Scientist: A phenylalanine on a loop of the target meets both a CDR and the framework of our starting nanobody. The target is a bacterial lipoyl-binding domain-containing protein, and both chains are numbered sequentially, without antibody numbering.

The target sequence: MSLIEVRVTFQTFEAEKAEAKFKVLKILVSAGQHVRKDEALFEIETEKATFDFESPADGAVKEIFLKEDPEQEHPHGTTFCTIEVSP

The starting nanobody: QVQLQESGGGLVQAGGSLRLSCAASGTSSKPYLMGWYRQAPGKERELVAGINIYLFTEYADSVKSRFTISRDNAKNTVYLQMNSLKPEDTAVYYCAARLSSDLKTIYWGQGTQVTVSS

A model of the two together, with the target as the first chain:
């Protein structure tokens, strides 16, 4: 078993949007919950719009580091949670 | 394996417009990045425009204000609206994508020719 970090990044082909920031509006999962790849983890707000941020992998959510807070901005690259991936 | 199908290329007079489309298929993952590169004879392939699934965009300086990239995430399709075309825009345009599962690999379409006559 291995842990992966679910980092929130906004990449393009030749750059990253390192100045971009985001807010966590609603958390859709709990620690211990099994998620599938592309399952929504939380509702993210950026300067562009509001989206569901999706899991990069199948696994169990181990620890969630951020809270629902429509006034708290987080920088590009912030880790939302860890996921335990089974072999 | 992801497949990219371009359409919309052709011959157009300078000052004209074209709209390119590219649909991604053959994968269960949404393409994180989609966009367009171009290659003119004797030149290196260069980025034209890109857009990620959160709608952040990038453009080559030479096409800013004239070209607009957009995408339809439900259809895994990217569009390039090309206005005020110049002879210098003549090239083969390649759809490009990166999947969320491997952001280091670029997948390429077969290319579509755009020719801008004076």
């Amino acid at each position: 078993m291995s842990l992966i970090e679910v980092r929130v990044t906004f990449q393009t082909f030749e750059a990253e949007k390192a100045e971009a920031k985001f807010k966590v509006l609603k958390i859709l999962v709990s620690a211990g919950q099994h998620v599938r790849k592309d399952e929504a983890l939380f509702e993210i707000e950026t300067e562009k719009a509001t989206f569901d941020f999706e899991s990069p992998a199948d696994g169990a959510v181990k620890e969630i580091f951020l809270k629902e807070d429509p006034e708290q901005e987080h920088p590009h690259g912030t880790t939302f949670c860890t996921i335990e991936v089974s072999p | 394996q992801v497949q990219l199908q371009e359409s919309g290329g052709g011959l157009v007079q300078a000052g004209g417009s074209l709209r390119l489309s590219c649909a991604a298929s053959g994968t269960s993952s949404k393409p994180y990045l989609m966009g367009w590169y171009r290659q003119a004879p004797g030149k290196e392939r260069e980025l034209v425009a890109g857009i990620n699934i959160y709608l952040f965009t990038e453009y080559a300086d030479s096409v800013k204000s004239r070209f607009t990239i957009s995408r339809d995430n439900a259809k895994n399709t990217v569009y390039l609206q090309m206005n005020s075309l110049k002879p210098e825009d003549t090239a083969v345009y390649y759809c490009a994508a990166r999947l969320s599962s491997d952001l280091k690999t670029i997948y390429w379409g077969q290319g579509t020719q755009v020719t801008v006559s004076s």

Colleague: That is the target's Phe13, which lies against the binder's Leu33, Tyr37, Leu47, Glu58 and Ala96. All structures and outcomes here are model predictions, untested by experiment.

Scientist: Each trial is compared with the parent sequence, the best so far. Does N52H/L55D/T57H in CDR2 favour or disfavour binding?

Colleague: It strongly disfavours predicted binding, leaving no reliable pose. In the parent, Asn52 hydrogen-bonds to the target's Gln11 backbone, Leu55 rests on its Phe51, and Thr57's backbone bonds to its Lys17. A charge beside Phe51 could be costly, but no mutation is isolated.

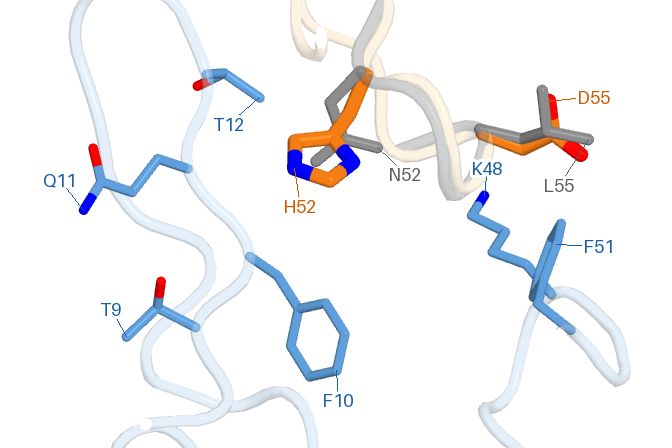
N52H and L55D overlaid on the parent's pose near Gln11 and Phe51, with old side chains gray, new ones orange and target residues blue. Each close-up shows one of several predicted models, with close polar atoms joined by dashes; the text goes by what most predictions agree on, which may be fewer bonds.

Scientist: Is L33I/L55E/R98L expected to enhance or reduce affinity?

Colleague: It is expected to reduce it. Ile33 in CDR1 adds the target's Gln11 to its Thr12 and Phe13 contacts, and Leu98 in CDR3 settles against Phe13. Glu55, however, only grazes the target's Lys48 and Phe51, and that lost hydrophobic packing may outweigh the additions.

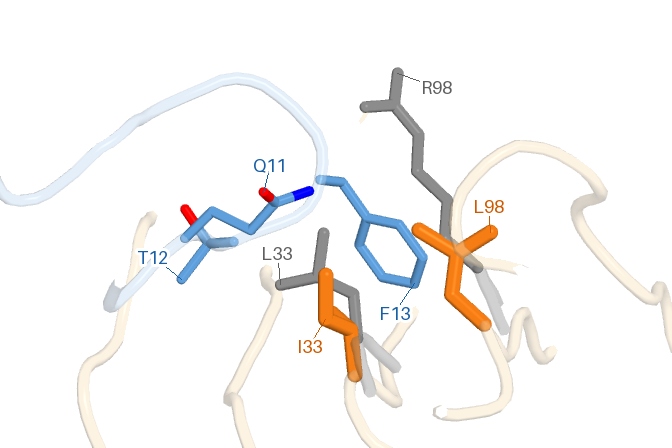
L33I and R98L beside the target's Gln11, Thr12 and Phe13.

Scientist: Is L55F alone worth it?

Colleague: Probably not; binding is predicted to fall. Phenylalanine meets the target's Phe51 just as leucine does, so the contacts don't explain the drop.

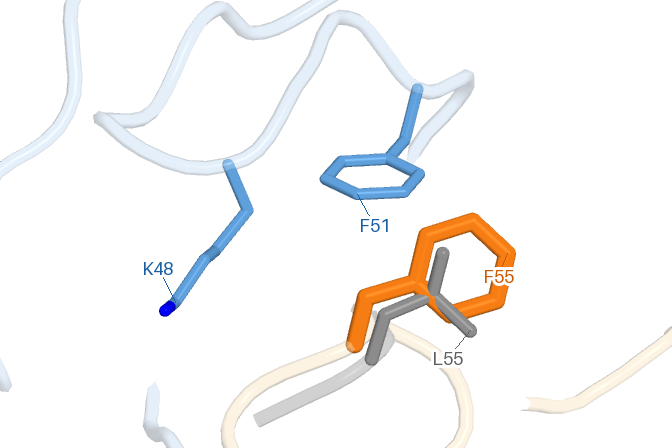
L55F beside the target's Lys48 and Phe51.

Scientist: Say we engineer in L33F/L55Y/F56Q. Gain, loss or no real change?

Colleague: A large predicted loss, with no dependable pose. The parent's Phe56, in CDR2, spreads across the target's Phe10, Lys17, Ala20, Glu47 and Lys48. Polar glutamine may cover that patch poorly, or the new rings may crowd the target's Phe13 and Phe51.

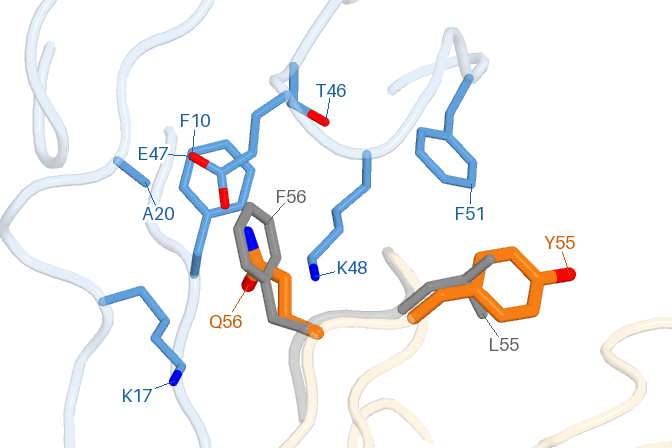
F56Q and L55Y overlaid on the parent's pose near the target's Phe10, Lys17 and Phe51.

Scientist: How does F56I affect binding?

Colleague: The prediction disfavours it. Isoleucine keeps the target's Phe10 and Lys17 but loses Ala20, Glu47 and Lys48. It is hydrophobic, but apparently too short to span the patch.

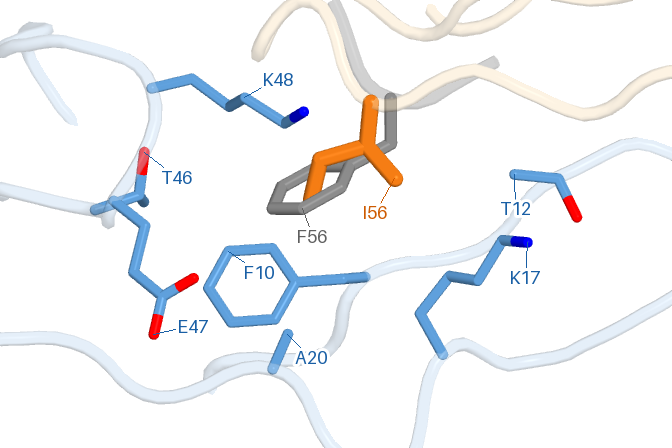
F56I among the target's Phe10, Lys17, Ala20, Glu47 and Lys48.

Scientist: Would P31V/L33A/F56I raise or lower affinity?

Colleague: It is expected to lower it. Binder position 31 makes no lasting contact either way, Ala33 keeps only the target's Phe13, and Ile56 again covers less. Hydrogen bonds appear from the binder's Tyr37 to Glu14 and its Arg98 to the Thr12 backbone, evidently without compensating.

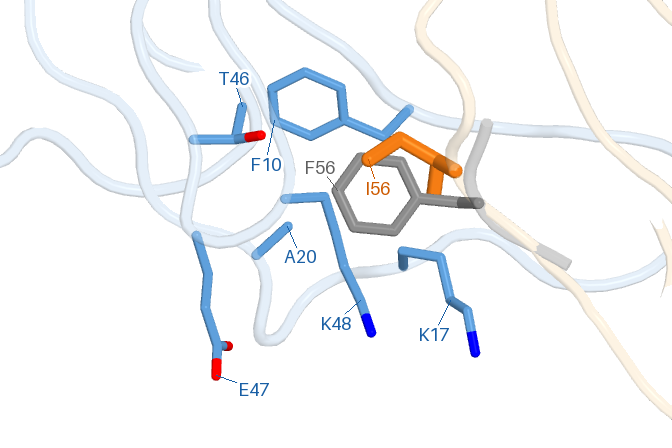
F56I near the target's Phe10, Lys17 and Ala20.

Scientist: Is L103G in CDR3 worth making?

Colleague: Probably, yes; a gain in binding is predicted. Leucine only brushes the target's Gln11, and glycine has no stable contact. Elsewhere, the binder's Ile106 reaches Phe13 and its Phe56 reaches Thr46, so a more flexible loop may let the interface settle. L103G joins the parent sequence.

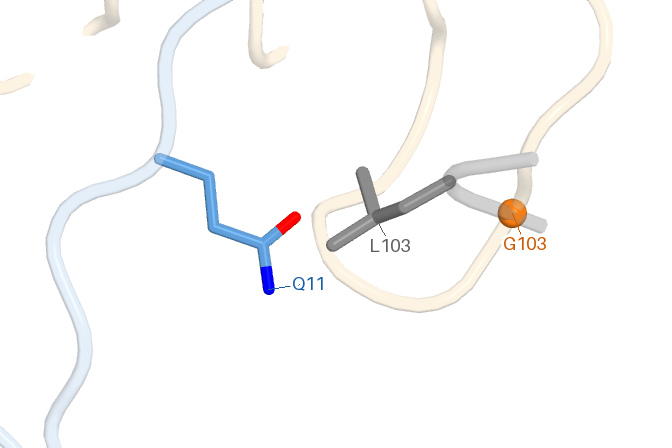
L103G near the target's Gln11.

Scientist: Suppose we add L33H/M34I/G50V. Gain or loss?

Colleague: A large predicted loss, and the pose becomes uncertain. All these binder positions border the target's Phe13, Met34 and Gly50 only lightly. Polar histidine or extra bulk at 50 could disturb the ring's seat, though their effects can't be separated.

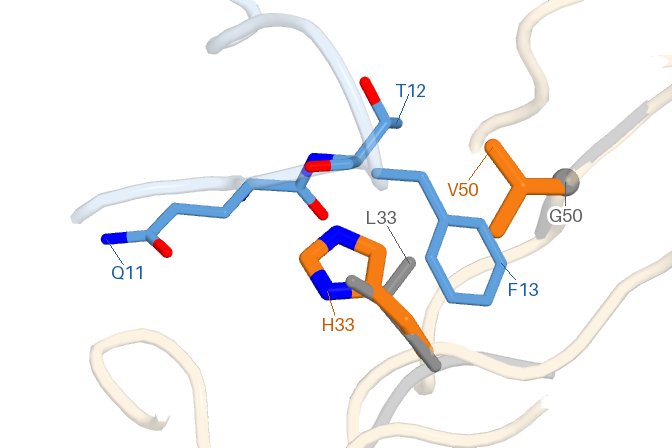
L33H and G50V overlaid on the parent's pose around the target's Gln11, Thr12 and Phe13.

Scientist: Does L33V favour binding?

Colleague: It is predicted to, and it is carried forward. Valine gives up the target's Gln11 but holds Thr12 and Phe13. The binder gains hydrogen bonds from Tyr37 to Glu14, Glu58 to the Ala15 backbone, and Arg98 to the Thr12 backbone. A compact hydrophobic side chain may let the target's loop sit closer.

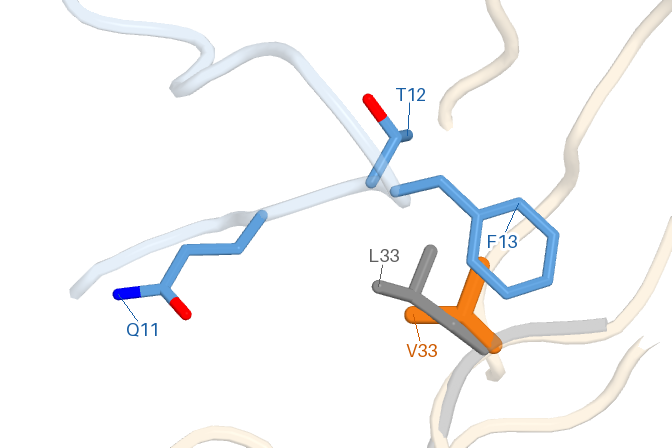
L33V beside the target's Gln11, Thr12 and Phe13.

Scientist: Should R98S enhance or reduce affinity?

Colleague: A reduction is expected. Arginine hydrogen-bonds to the target's backbone at Thr12 and Phe13, whereas serine just skims Phe13, presumably lacking the reach. The binder's Tyr32 also loses its packing against Gln11.

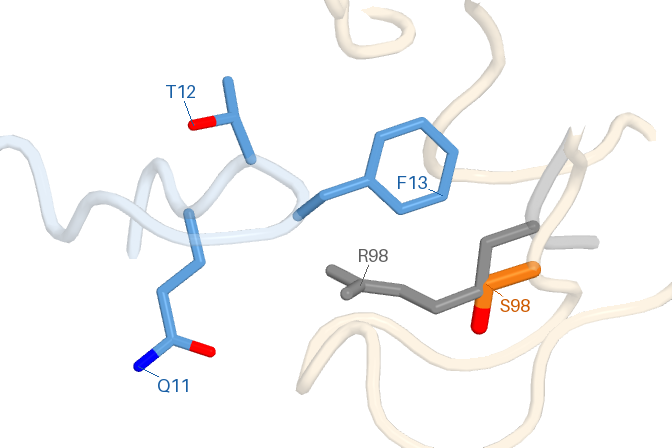
R98S beside the target's Gln11, Thr12 and Phe13.

Scientist: Would Y32N in CDR1 pay off?

Colleague: Probably not; predicted binding falls. Tyrosine lies against the target's Gln11 and hydrogen-bonds to its backbone, while the shorter asparagine hardly reaches it. The binder's Arg98 also loses its bond to Phe13.

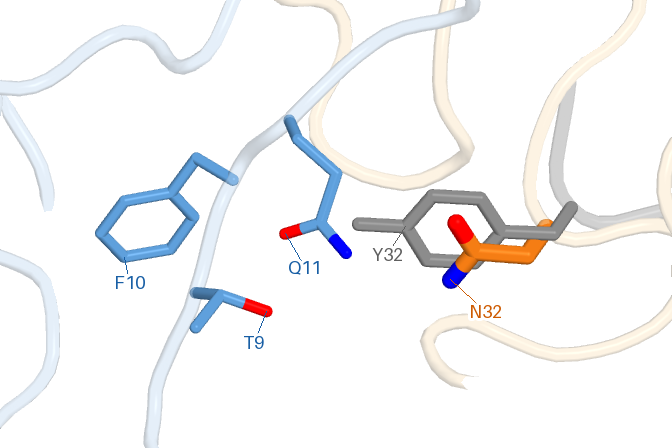
Y32N near the target's Thr9, Phe10 and Gln11.

Scientist: Say we put F56I into this parent. Gain, loss or no change?

Colleague: A large predicted loss. Isoleucine again retains only the target's Phe10 and Lys17. It now forfeits Thr46 along with Ala20, Glu47 and Lys48, which may explain the steeper fall.

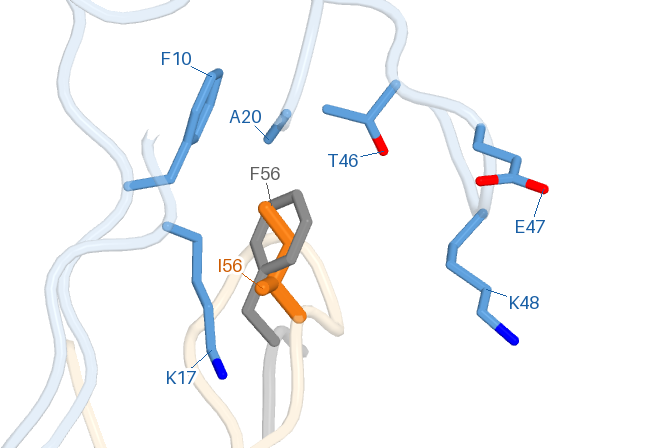
F56I among the target's Phe10, Lys17, Ala20 and Thr46.

Scientist: Does T57A help or hinder binding?

Colleague: Neither, by the prediction, so the parent stays. The hydrogen bond to the target's Lys17 comes from the binder's backbone, which alanine supplies equally well.

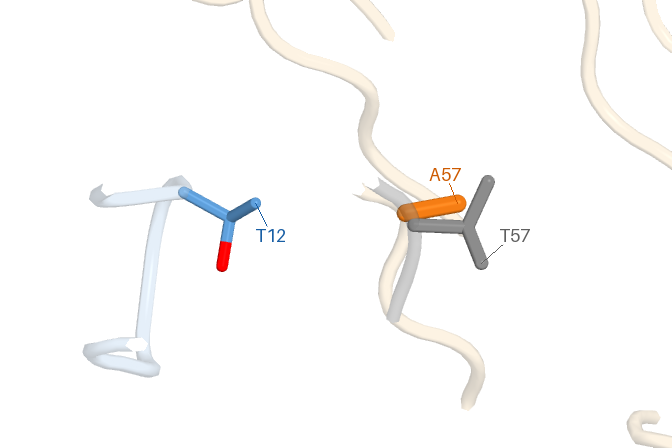
T57A near the target's Thr12.

Scientist: Is Y54S in CDR2 likely to be affinity-enhancing or reducing?

Colleague: It is expected to be strongly reducing. Tyrosine nestles among the target's Phe10, Phe51 and Phe53; serine keeps only Phe51 and hydrogen-bonds to Thr46. The binder's Leu55 also loses Phe51, and its Tyr32 the bond to Gln11. One new polar contact seems poor payment for all that.

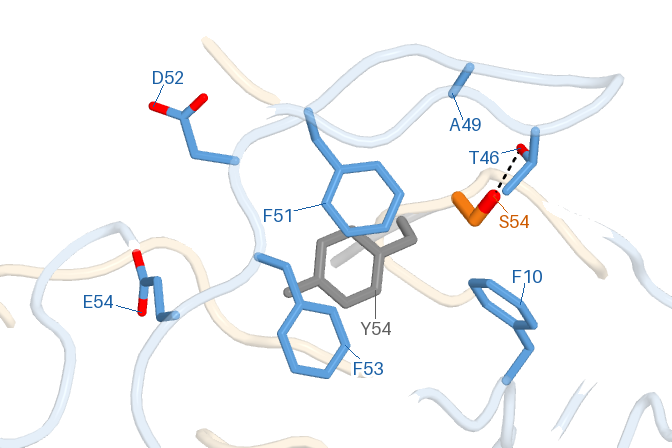
Y54S among the target's Phe10, Thr46, Phe51 and Phe53.

Scientist: Is Y32I worth it?

Colleague: Probably not; weaker binding is predicted. Isoleucine makes no persistent target contact, and the binder's Arg98 loses its bond to Thr12. Together with the asparagine result, this suggests Gln11 calls for tyrosine's length and hydrogen bonding.

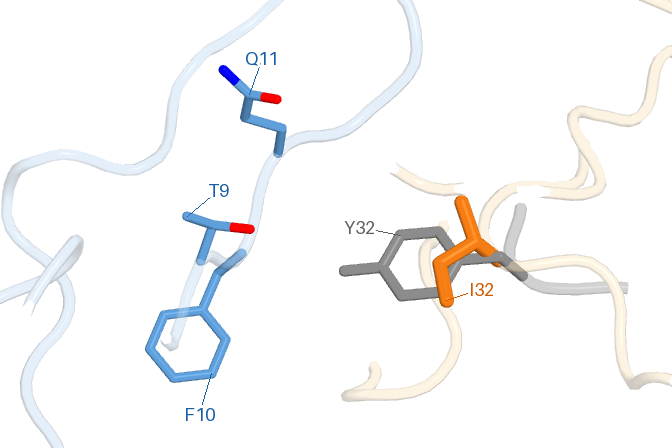
Y32I near the target's Thr9, Phe10 and Gln11.

Scientist: If we build A97L into CDR3, is it a gain or a loss?

Colleague: No real change is predicted, and it isn't kept. Both side chains are marginal to the target's Phe13, so the extra bulk adds no useful contact.

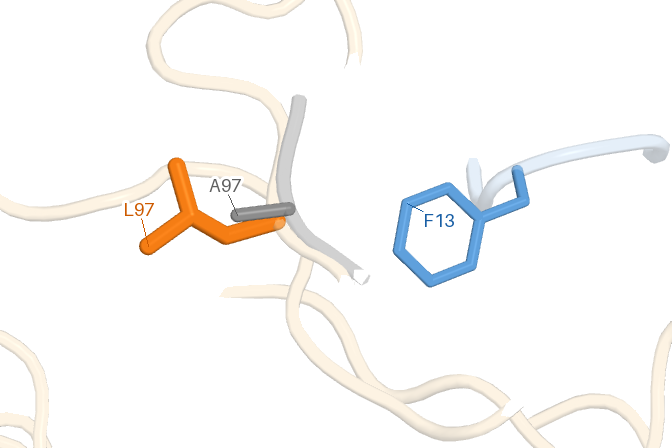
A97L near the target's Phe13.

Scientist: Does V33M/L55F/A97L favour or disfavour binding?

Colleague: It strongly disfavours predicted binding. The mutated positions keep their partners, but the binder's Glu58 and Arg98 lose bonds to the target's Ala15 and Phe13 backbones. Alone, A97L is neutral and L55F hurts an earlier parent. The longer Met33 may also push the target's loop away, though it isn't isolated.

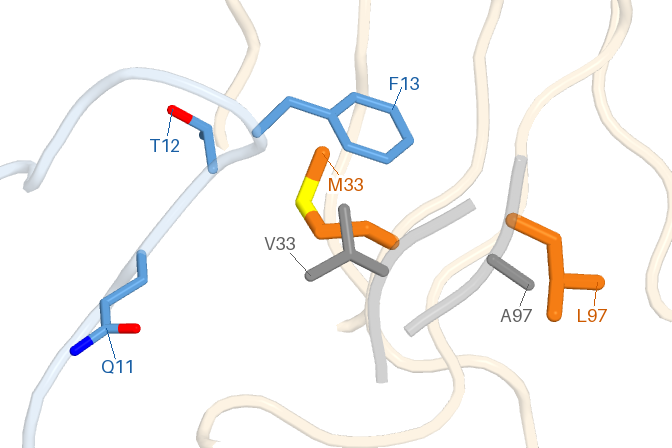
V33M and A97L near the target's Gln11, Thr12 and Phe13.

Scientist: Would Y54A/F56M/S101Y enhance or reduce affinity?

Colleague: It is expected to enhance it, and becomes the parent sequence. Ala54 touches the target's Thr46 and Phe51, while flexible Met56 still spans Phe10, Lys17, Ala20 and Thr46. In CDR3, where serine only grazes Gln11, Tyr101 bonds to it through the backbone and lies against the target's Phe53 and Pro56. The binder's Ile53 takes up Phe51 as Leu55 shifts to Ala49. Tyr101 may replace the Phe53 contact lost at 54, which Y54S leaves unreplaced, but no single mutation can be credited.

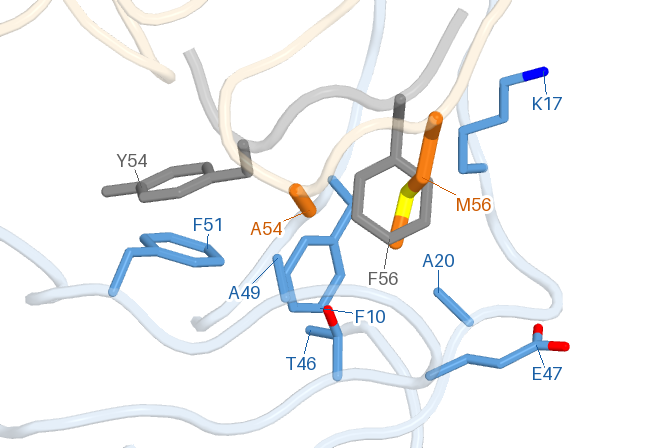
F56M and Y54A among the target's Phe10, Lys17, Ala20, Thr46 and Phe51.

Scientist: Which design is best overall?

Colleague: The one carrying L33V/Y54A/F56M/S101Y/L103G, predicted to bind far better than the start, with a confidently modelled interface.

Its sequence: QVQLQESGGGLVQAGGSLRLSCAASGTSSKPYVMGWYRQAPGKERELVAGINIALMTEYADSVKSRFTISRDNAKNTVYLQMNSLKPEDTAVYYCAARLSYDGKTIYWGQGTQVTVSS

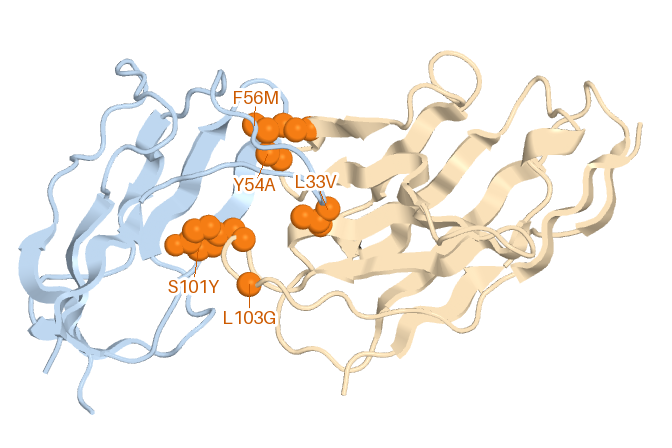
The final complex, with the target pale blue, the binder pale orange and side chains that differ from the start as orange spheres.

Scientist: So what does this target want from a binder?

Colleague: The predictions favour a snug seat for its Phe13, with compact Val33 alongside the binder's Tyr37, Leu47, Ala96 and Ile106. Around that, they favour side chains that can reach the target's loop: Tyr32 and Asn52 bonding to Gln11, Glu58 bonding along Thr12 to Ala15, and Arg98 beside Phe13.

They also favour a far-reaching hydrophobic residue at binder position 56, phenylalanine or, in the final combination, methionine. The target's Phe51 and Phe53 seem to need nonpolar cover, from Tyr54 or from Ile53, Ala54 and Tyr101 together. Glycine suits binder position 103, while 57 tolerates alanine and 97 leucine.

They argue against isoleucine at 56, shorter side chains at 32 or 98, serine alone at 54 and phenylalanine at 55. Acidic residues at 55 and bulky ones at 33 also look unfavourable, though that evidence comes only from combined mutations.